# Fitting a helical minibinder to a YdhG-like protein

How can a small helical protein cover a site that is both oily and polar? The target, a YdhG-like domain-containing protein from Micrococcales, presents tyrosines and methionines among exposed backbone and positively charged side chains. A binder has to bury nonpolar surface while compensating any polar groups it deprives of water.

Target sequence: MGEVSDYIAGLEAPDRDVMERIRARAVSLVPDAVEGVSYGMPALRYRDSPLLSIMKAKAHIGLYPYSPPVIEAVASELEGYSWAKGTIRFTPEHPLPDSLVDRIILLRRDEIDEKKKR

Starting binder: MVEIEEEGFLWQLMTYIIKAKKDKMSEEVLKQFEYFARLAVAEGPGYDDLSKEDQRKAAALLQRTYRISEAYKRAHQ

Co-folded model of the target and the binder:
Amino acid sequence: MGEVSDYIAGLEAPDRDVMERIRARAVSLVPDAVEGVSYGMPALRYRDSPLLSIMKAKAHIGLYPYSPPVIEAVASELEGYSWAKGTIRFTPEHPLPDSLVDRIILLRRDEIDEKKKR
Amino acid sequence: MVEIEEEGFLWQLMTYIIKAKKDKMSEEVLKQFEYFARLAVAEGPGYDDLSKEDQRKAAALLQRTYRISEAYKRAHQ
């Protein structure tokens, strides 16, 4: 088990379940990602860059793709959700759609890959 | 004077961690930034939700890092 899995496993339902679903999708989409720590928090890392963090706050769950451009790219799909630079917020009662989660993950992966090519 | 970005506070902290690493600031400074980043994430606070003591510490840390970064740039012009 790794830092991200251990963090999520220590949470209570429903937070644990929705966050684990996202972690599993990220690992399925980006199998080379490894669990670690970035900026003091659990993070999936890909090619030595932070790919994604998912963290529980008092009133919401935060999704952190480590990229304001990625969030801007999906902003039209974020109606009804709170977001800011580097942060998308949701709750287990109003979860992010799986297809949106997948797009965010793949956009960040592609961003990392593009940076590493040049 | 560094202005606090309430809505982007976490991202501001991350940007300043990168800045502090580039300027080779101490491990103690980097740990302080990571502490505030973890607080901003885990507790869900913006800057205004921090205790007054933590607000003062965070603002001072950002200002110190900004000043060191500016001094470094002037020394290398």

All structures here are computed, so read every effect on binding as a prediction, not a measurement. Each design is made from, and compared with, the best one so far, called the baseline. Target residues are always labeled as such, and all others belong to the binder.

## The charged rim and the helix faces

The first design combines E7P, in the loop before helix 1, with E43K in helix 2. Glu7 grazes target Ala84 and Arg89, while Glu43 just reaches target Ala57 and Lys58. The result is a predicted loss, with no reliable bound arrangement. Removing negative charge beside basic target residues may hurt, as may stiffening the loop, but the effects cannot be separated here.

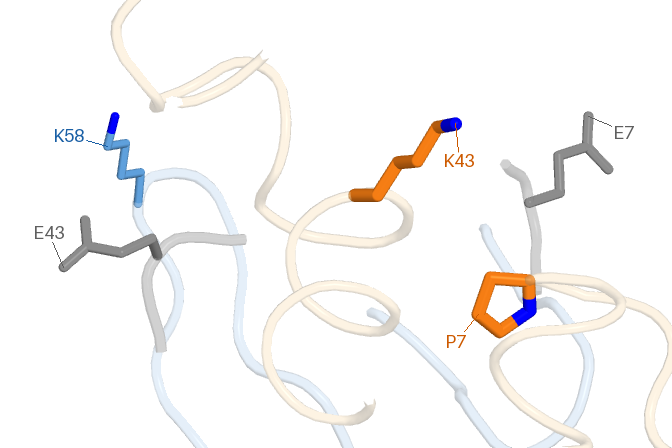
E7P and E43K are overlaid on the baseline pose with target Lys58, with old side chains gray, new ones orange and target residues blue. Each close-up shows one of several predicted models, with close polar atoms joined by dashes; the text counts only contacts that most of the models share.

Next, M14L accompanies E34L. Met14 in helix 1 rests against target Tyr39 and Tyr66, and Glu34 in helix 2 lies on target Gly40. This design is expected to be a weaker binder, and its placement is uncertain. Branched leucine may fit poorly where a more flexible chain sat, though either substitution could be responsible.

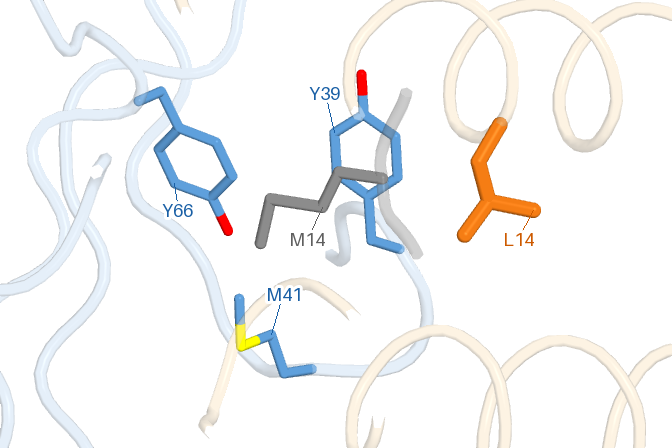
M14L is superimposed on the baseline pose among target Tyr39, Met41 and Tyr66.

E7K reverses the charge near target Ala84 and Arg89, while A42L enlarges a helix 2 residue that skims target Lys56, Ala57 and Lys58. The pair comes out behind in the prediction. There is no dependable pose to inspect, so charge repulsion and crowding are only possibilities.

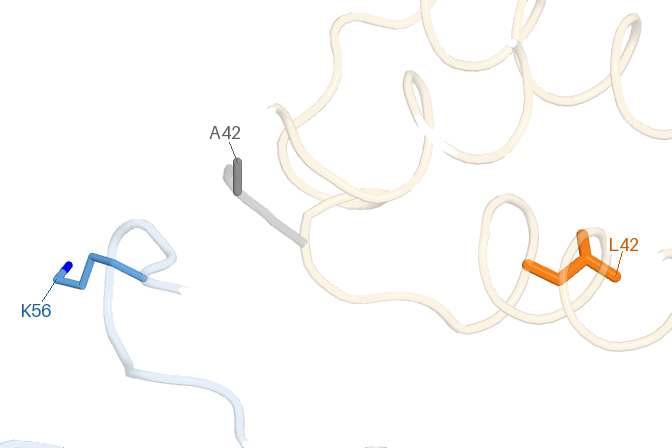
A42L is laid onto the baseline pose beside target Lys56.

E34L alone replaces the glutamate lying on target Gly40. It brings a predicted loss and again leaves the binding geometry unresolved. Leucine here is therefore unfavorable even without M14L, perhaps because the target's loop backbone suits a polar neighbor.

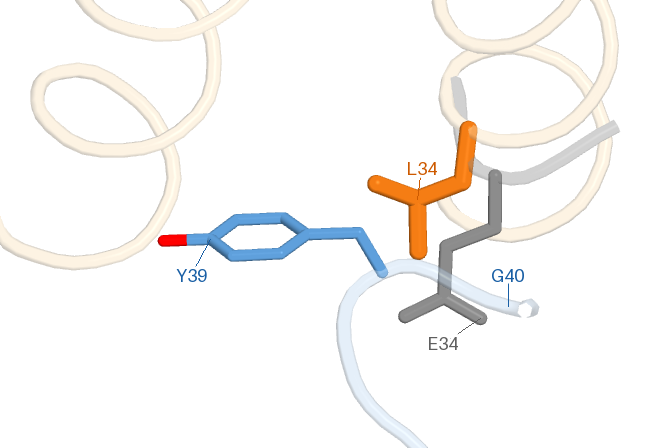
E34L is placed on the baseline pose near target Tyr39 and Gly40.

## Around target Tyr39 and along the rim

I18M changes a helix 1 residue that brushes target Tyr39, and E43D shortens the acid near target Ala57 and Lys58. Predicted binding is about level, so the starting binder remains the baseline. Met18 settles against the tyrosine, whereas Asp43 makes no lasting contact. The effects may cancel, or both may be small.

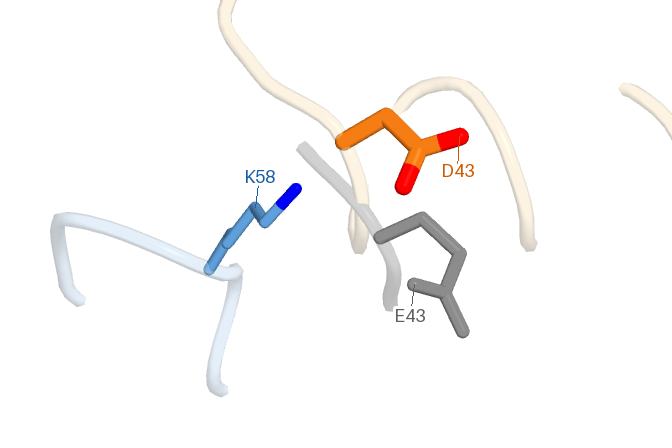
E43D is shown with target Lys58.

In helix 1, I17Y replaces an isoleucine that leans on target Tyr39. This design comes out ahead in the prediction and becomes the baseline. Tyr17 keeps the contact, and Ile18 now also rests on the same ring. A broad aromatic side chain probably covers this loop tyrosine better than a compact, branched one.

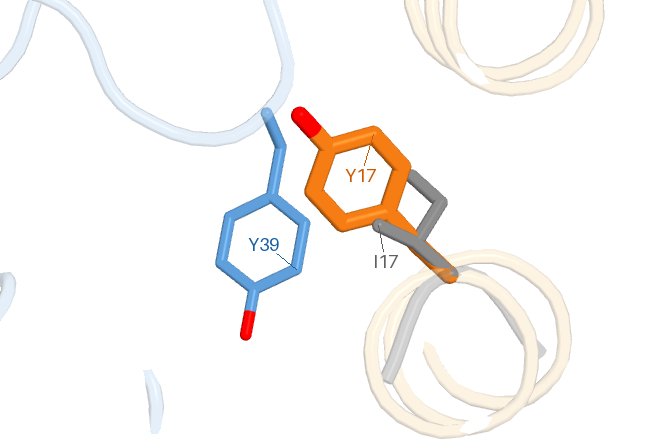
I17Y appears beside target Tyr39.

E7P, now by itself, alters the loop glutamate that lightly touches target Ala84. The outcome is a predicted loss. Pro7 keeps the same faint contact, so the contacts offer no explanation, although lost charge or a restricted backbone could contribute.

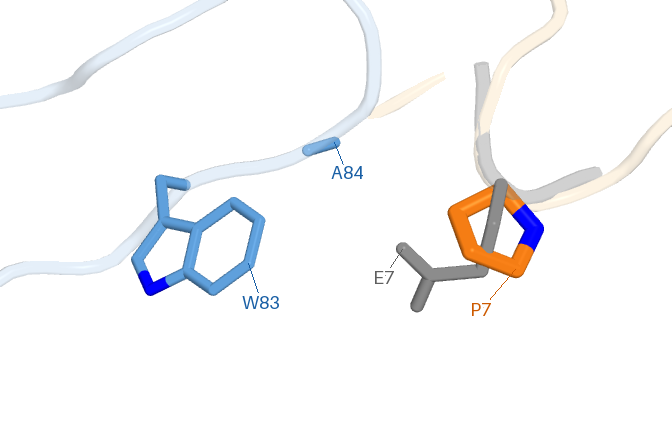
E7P is shown near target Trp83 and Ala84.

E34Q turns Glu34, which now lies against target Tyr39 and Gly40, into a neutral amide of similar size. The design is expected to be a weaker binder. Gln34 only grazes those residues. Since leucine and glutamine both fall short, polarity alone seems insufficient and the negative charge may matter, though Glu34 shows no salt bridge to the target.

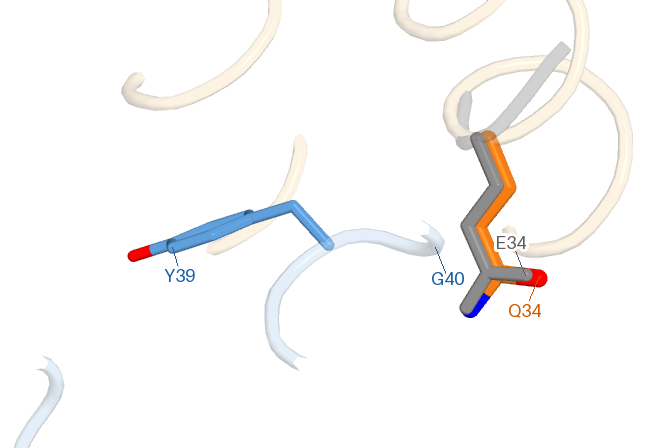
E34Q is drawn with target Tyr39 and Gly40.

I18D puts a short acid in place of the isoleucine resting on target Tyr39. The predicted gain is large, and Asp18 joins Tyr17 in the baseline. It still lies against the target tyrosine and now hydrogen bonds to it as well. Tyrosine carries a hydroxyl on its ring, and a carboxylate can accept a hydrogen bond from that group. This likely supplies what isoleucine and methionine, with packing alone, do not.

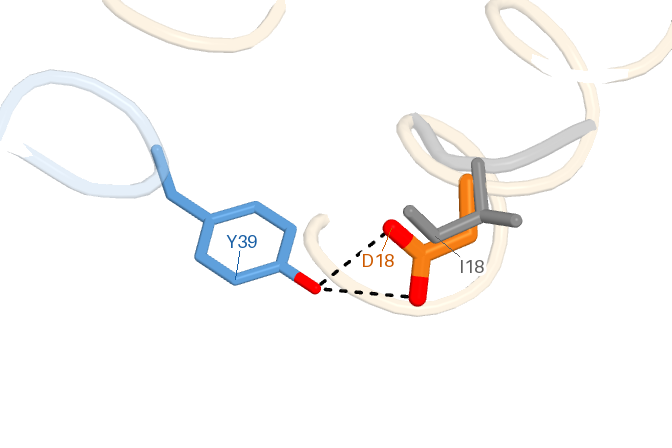
I18D appears next to target Tyr39.

## The aromatic center and the end of helix 2

W11Y exchanges one aromatic residue for another in helix 1, where Trp11 nestles against target Tyr66, Pro68 and Lys85. The design comes out far behind in the prediction and cannot be placed reliably on the target. Tryptophan's fused rings plausibly span a surface that tyrosine's single ring cannot fill.

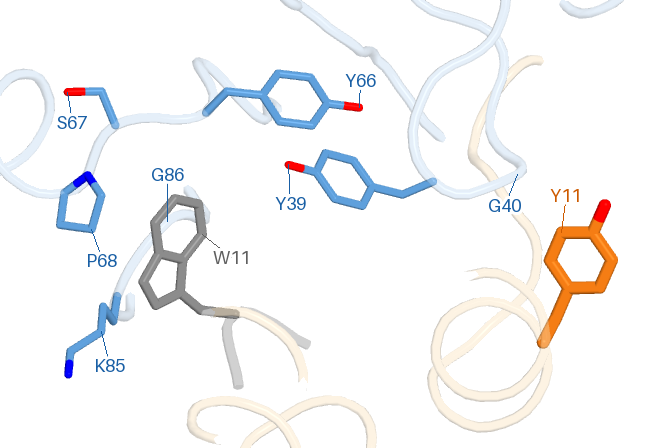
W11Y is overlaid on the baseline pose with target Tyr39, Gly40, Tyr66, Ser67, Pro68, Lys85 and Gly86.

L10V trims a helix 1 residue touching target Tyr64, and P45G replaces a loop proline with no persistent target contact. Together they give a predicted gain, and both are carried forward. Val10 still meets target Tyr64, Gly45 stays unengaged, and Met14 now also reaches target Met41. A smaller side chain or a freer loop may let the helices settle differently, but neither substitution can take the credit alone.

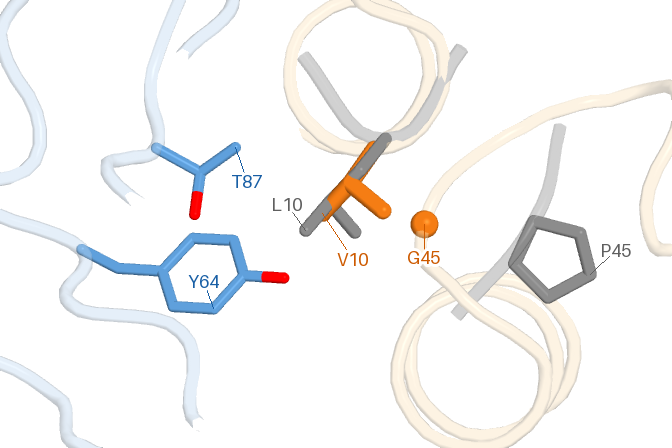
L10V and P45G are shown with target Tyr64 and Thr87.

A42M lengthens Ala42, whose backbone at this stage hydrogen bonds to the backbone of target Lys58. The prediction is essentially unchanged, and alanine stays. Met42 preserves that bond, which makes sense for a main-chain interaction. Elsewhere, the Gly44 backbone gains a hydrogen bond to target Arg89 while Arg38 loses its packing against target Gly40 and Met41, possibly an even trade.

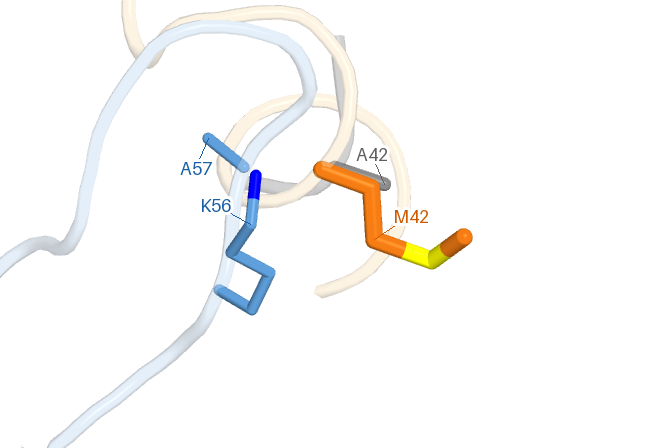
A42M is drawn near target Lys56 and Ala57.

W11L removes the indole lying against target Tyr66, Pro68 and Lys85, while E43N neutralizes a glutamate that now forms a salt bridge with target Lys58. A predicted loss follows. Leu11 retains only target Pro68, Asn43 scarcely reaches target Lys58, and Met14 loses target Met41. Both reduced packing and the missing charge pair are plausible causes.

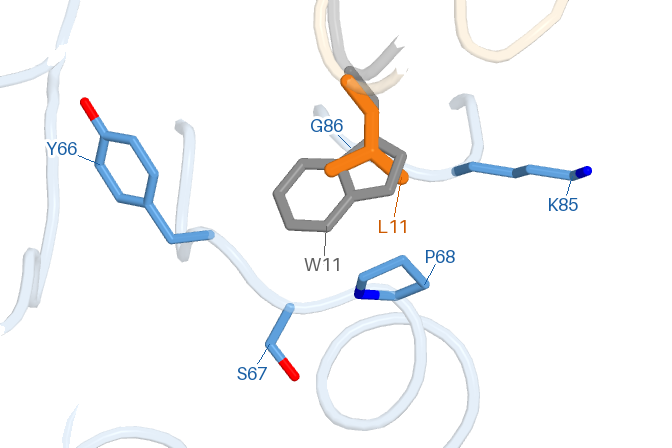
W11L appears among target Tyr66, Ser67, Pro68, Lys85 and Gly86.

## Around target Met41 and beyond the contact surface

In helix 2, A37I enlarges an alanine that only just reaches target Tyr39. This design is expected to be a stronger binder and takes over as the baseline. Ile37 presses against target Tyr39 and Met41, and the Gly44 backbone hydrogen bonds to target Arg89. The larger hydrophobic group probably fills space that alanine leaves open.

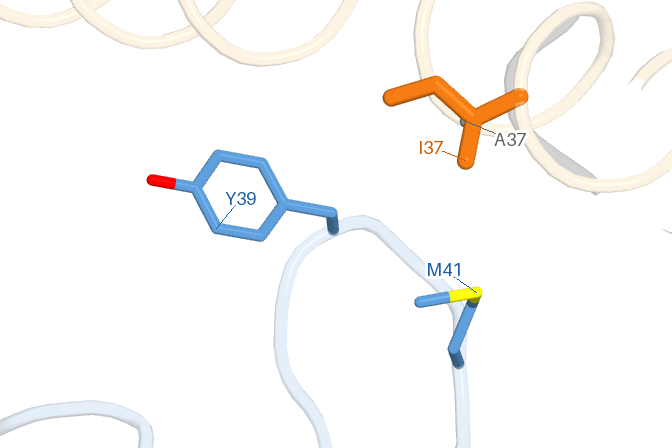
A37I is shown with target Tyr39 and Met41.

M1Q at the amino terminus and D23A in helix 1 both change residues with no sustained target contact. The pair comes out ahead in the prediction and is kept. Neither new residue engages the target, and the bond from Gly44 to target Arg89 disappears, so the contacts do not explain the gain. Alanine's preference for helices might help, but it is not tested separately.

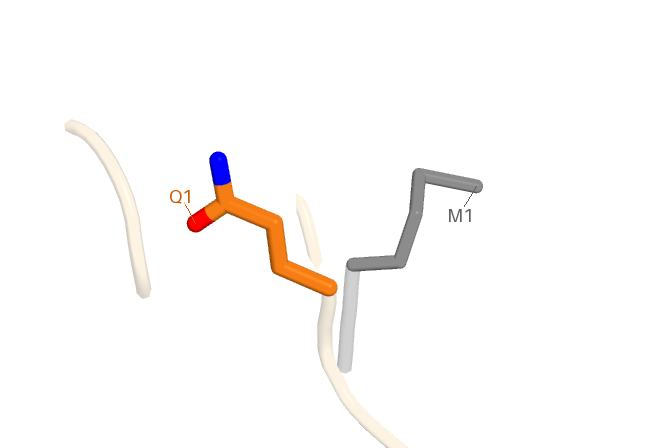
M1Q is shown with no target residue close enough to draw.

M14W puts a bulky ring where methionine lies against target Tyr39, Met41 and Tyr66, and G44H adds a side chain to a loop residue skimming target Ala57, His60 and Arg89. The combination yields a predicted loss. Trp14 keeps methionine's partners and adds target Tyr64, the His44 backbone hydrogen bonds to target Arg89, and binder Val41 gains contact with target Met41. However, packing is lost between Val10 and target Tyr64, Ile37 and target Tyr39, and Arg38 and target Gly40. Added bulk at either position may displace neighbors that already fit.

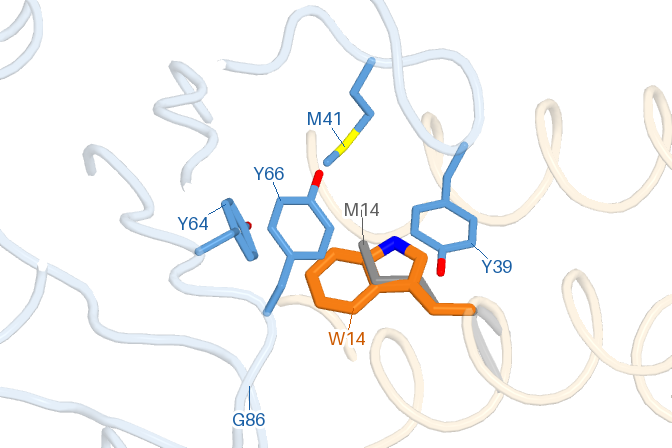
M14W is drawn among target Tyr39, Met41, Tyr64, Tyr66 and Gly86.

## The whole interface

The best design of the series carries M1Q, L10V, I17Y, I18D, D23A, A37I and P45G. It is expected to be a far stronger binder than the start, and its interface is modeled with confidence.

Its sequence: QVEIEEEGFVWQLMTYYDKAKKAKMSEEVLKQFEYFIRLAVAEGGGYDDLSKEDQRKAAALLQRTYRISEAYKRAHQ

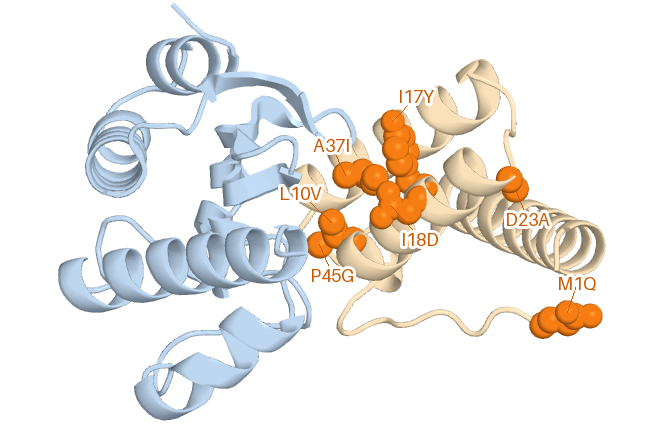
The whole complex shows the target in pale blue and the binder in pale orange, with side chains that differ from the start as orange spheres.

The predictions favor a binder that surrounds target Tyr39 with an aromatic ring at position 17, a short hydrogen bond acceptor at 18 and a branched hydrophobic residue at 37. Nearby, they favor tryptophan at 11 against target Tyr66, Pro68 and Lys85, and they retain flexible Met14, with compact Val10 and Val41 against target Tyr64.

Around this center, the favored design keeps Glu34 beside target Gly40 and hydrogen bonds from Arg38 and the Ala42 main chain to the target backbone. Glu5 and Glu43 form salt bridges with target Lys85 and Lys58, respectively.

The predictions argue against shrinking Trp11, neutralizing Glu34 or putting proline at position 7. Less certainly, since the evidence comes from paired substitutions, they disfavor replacing Met14 or removing the negative charge at 43. Extra bulk appears useful where it fills open space without disturbing existing contacts.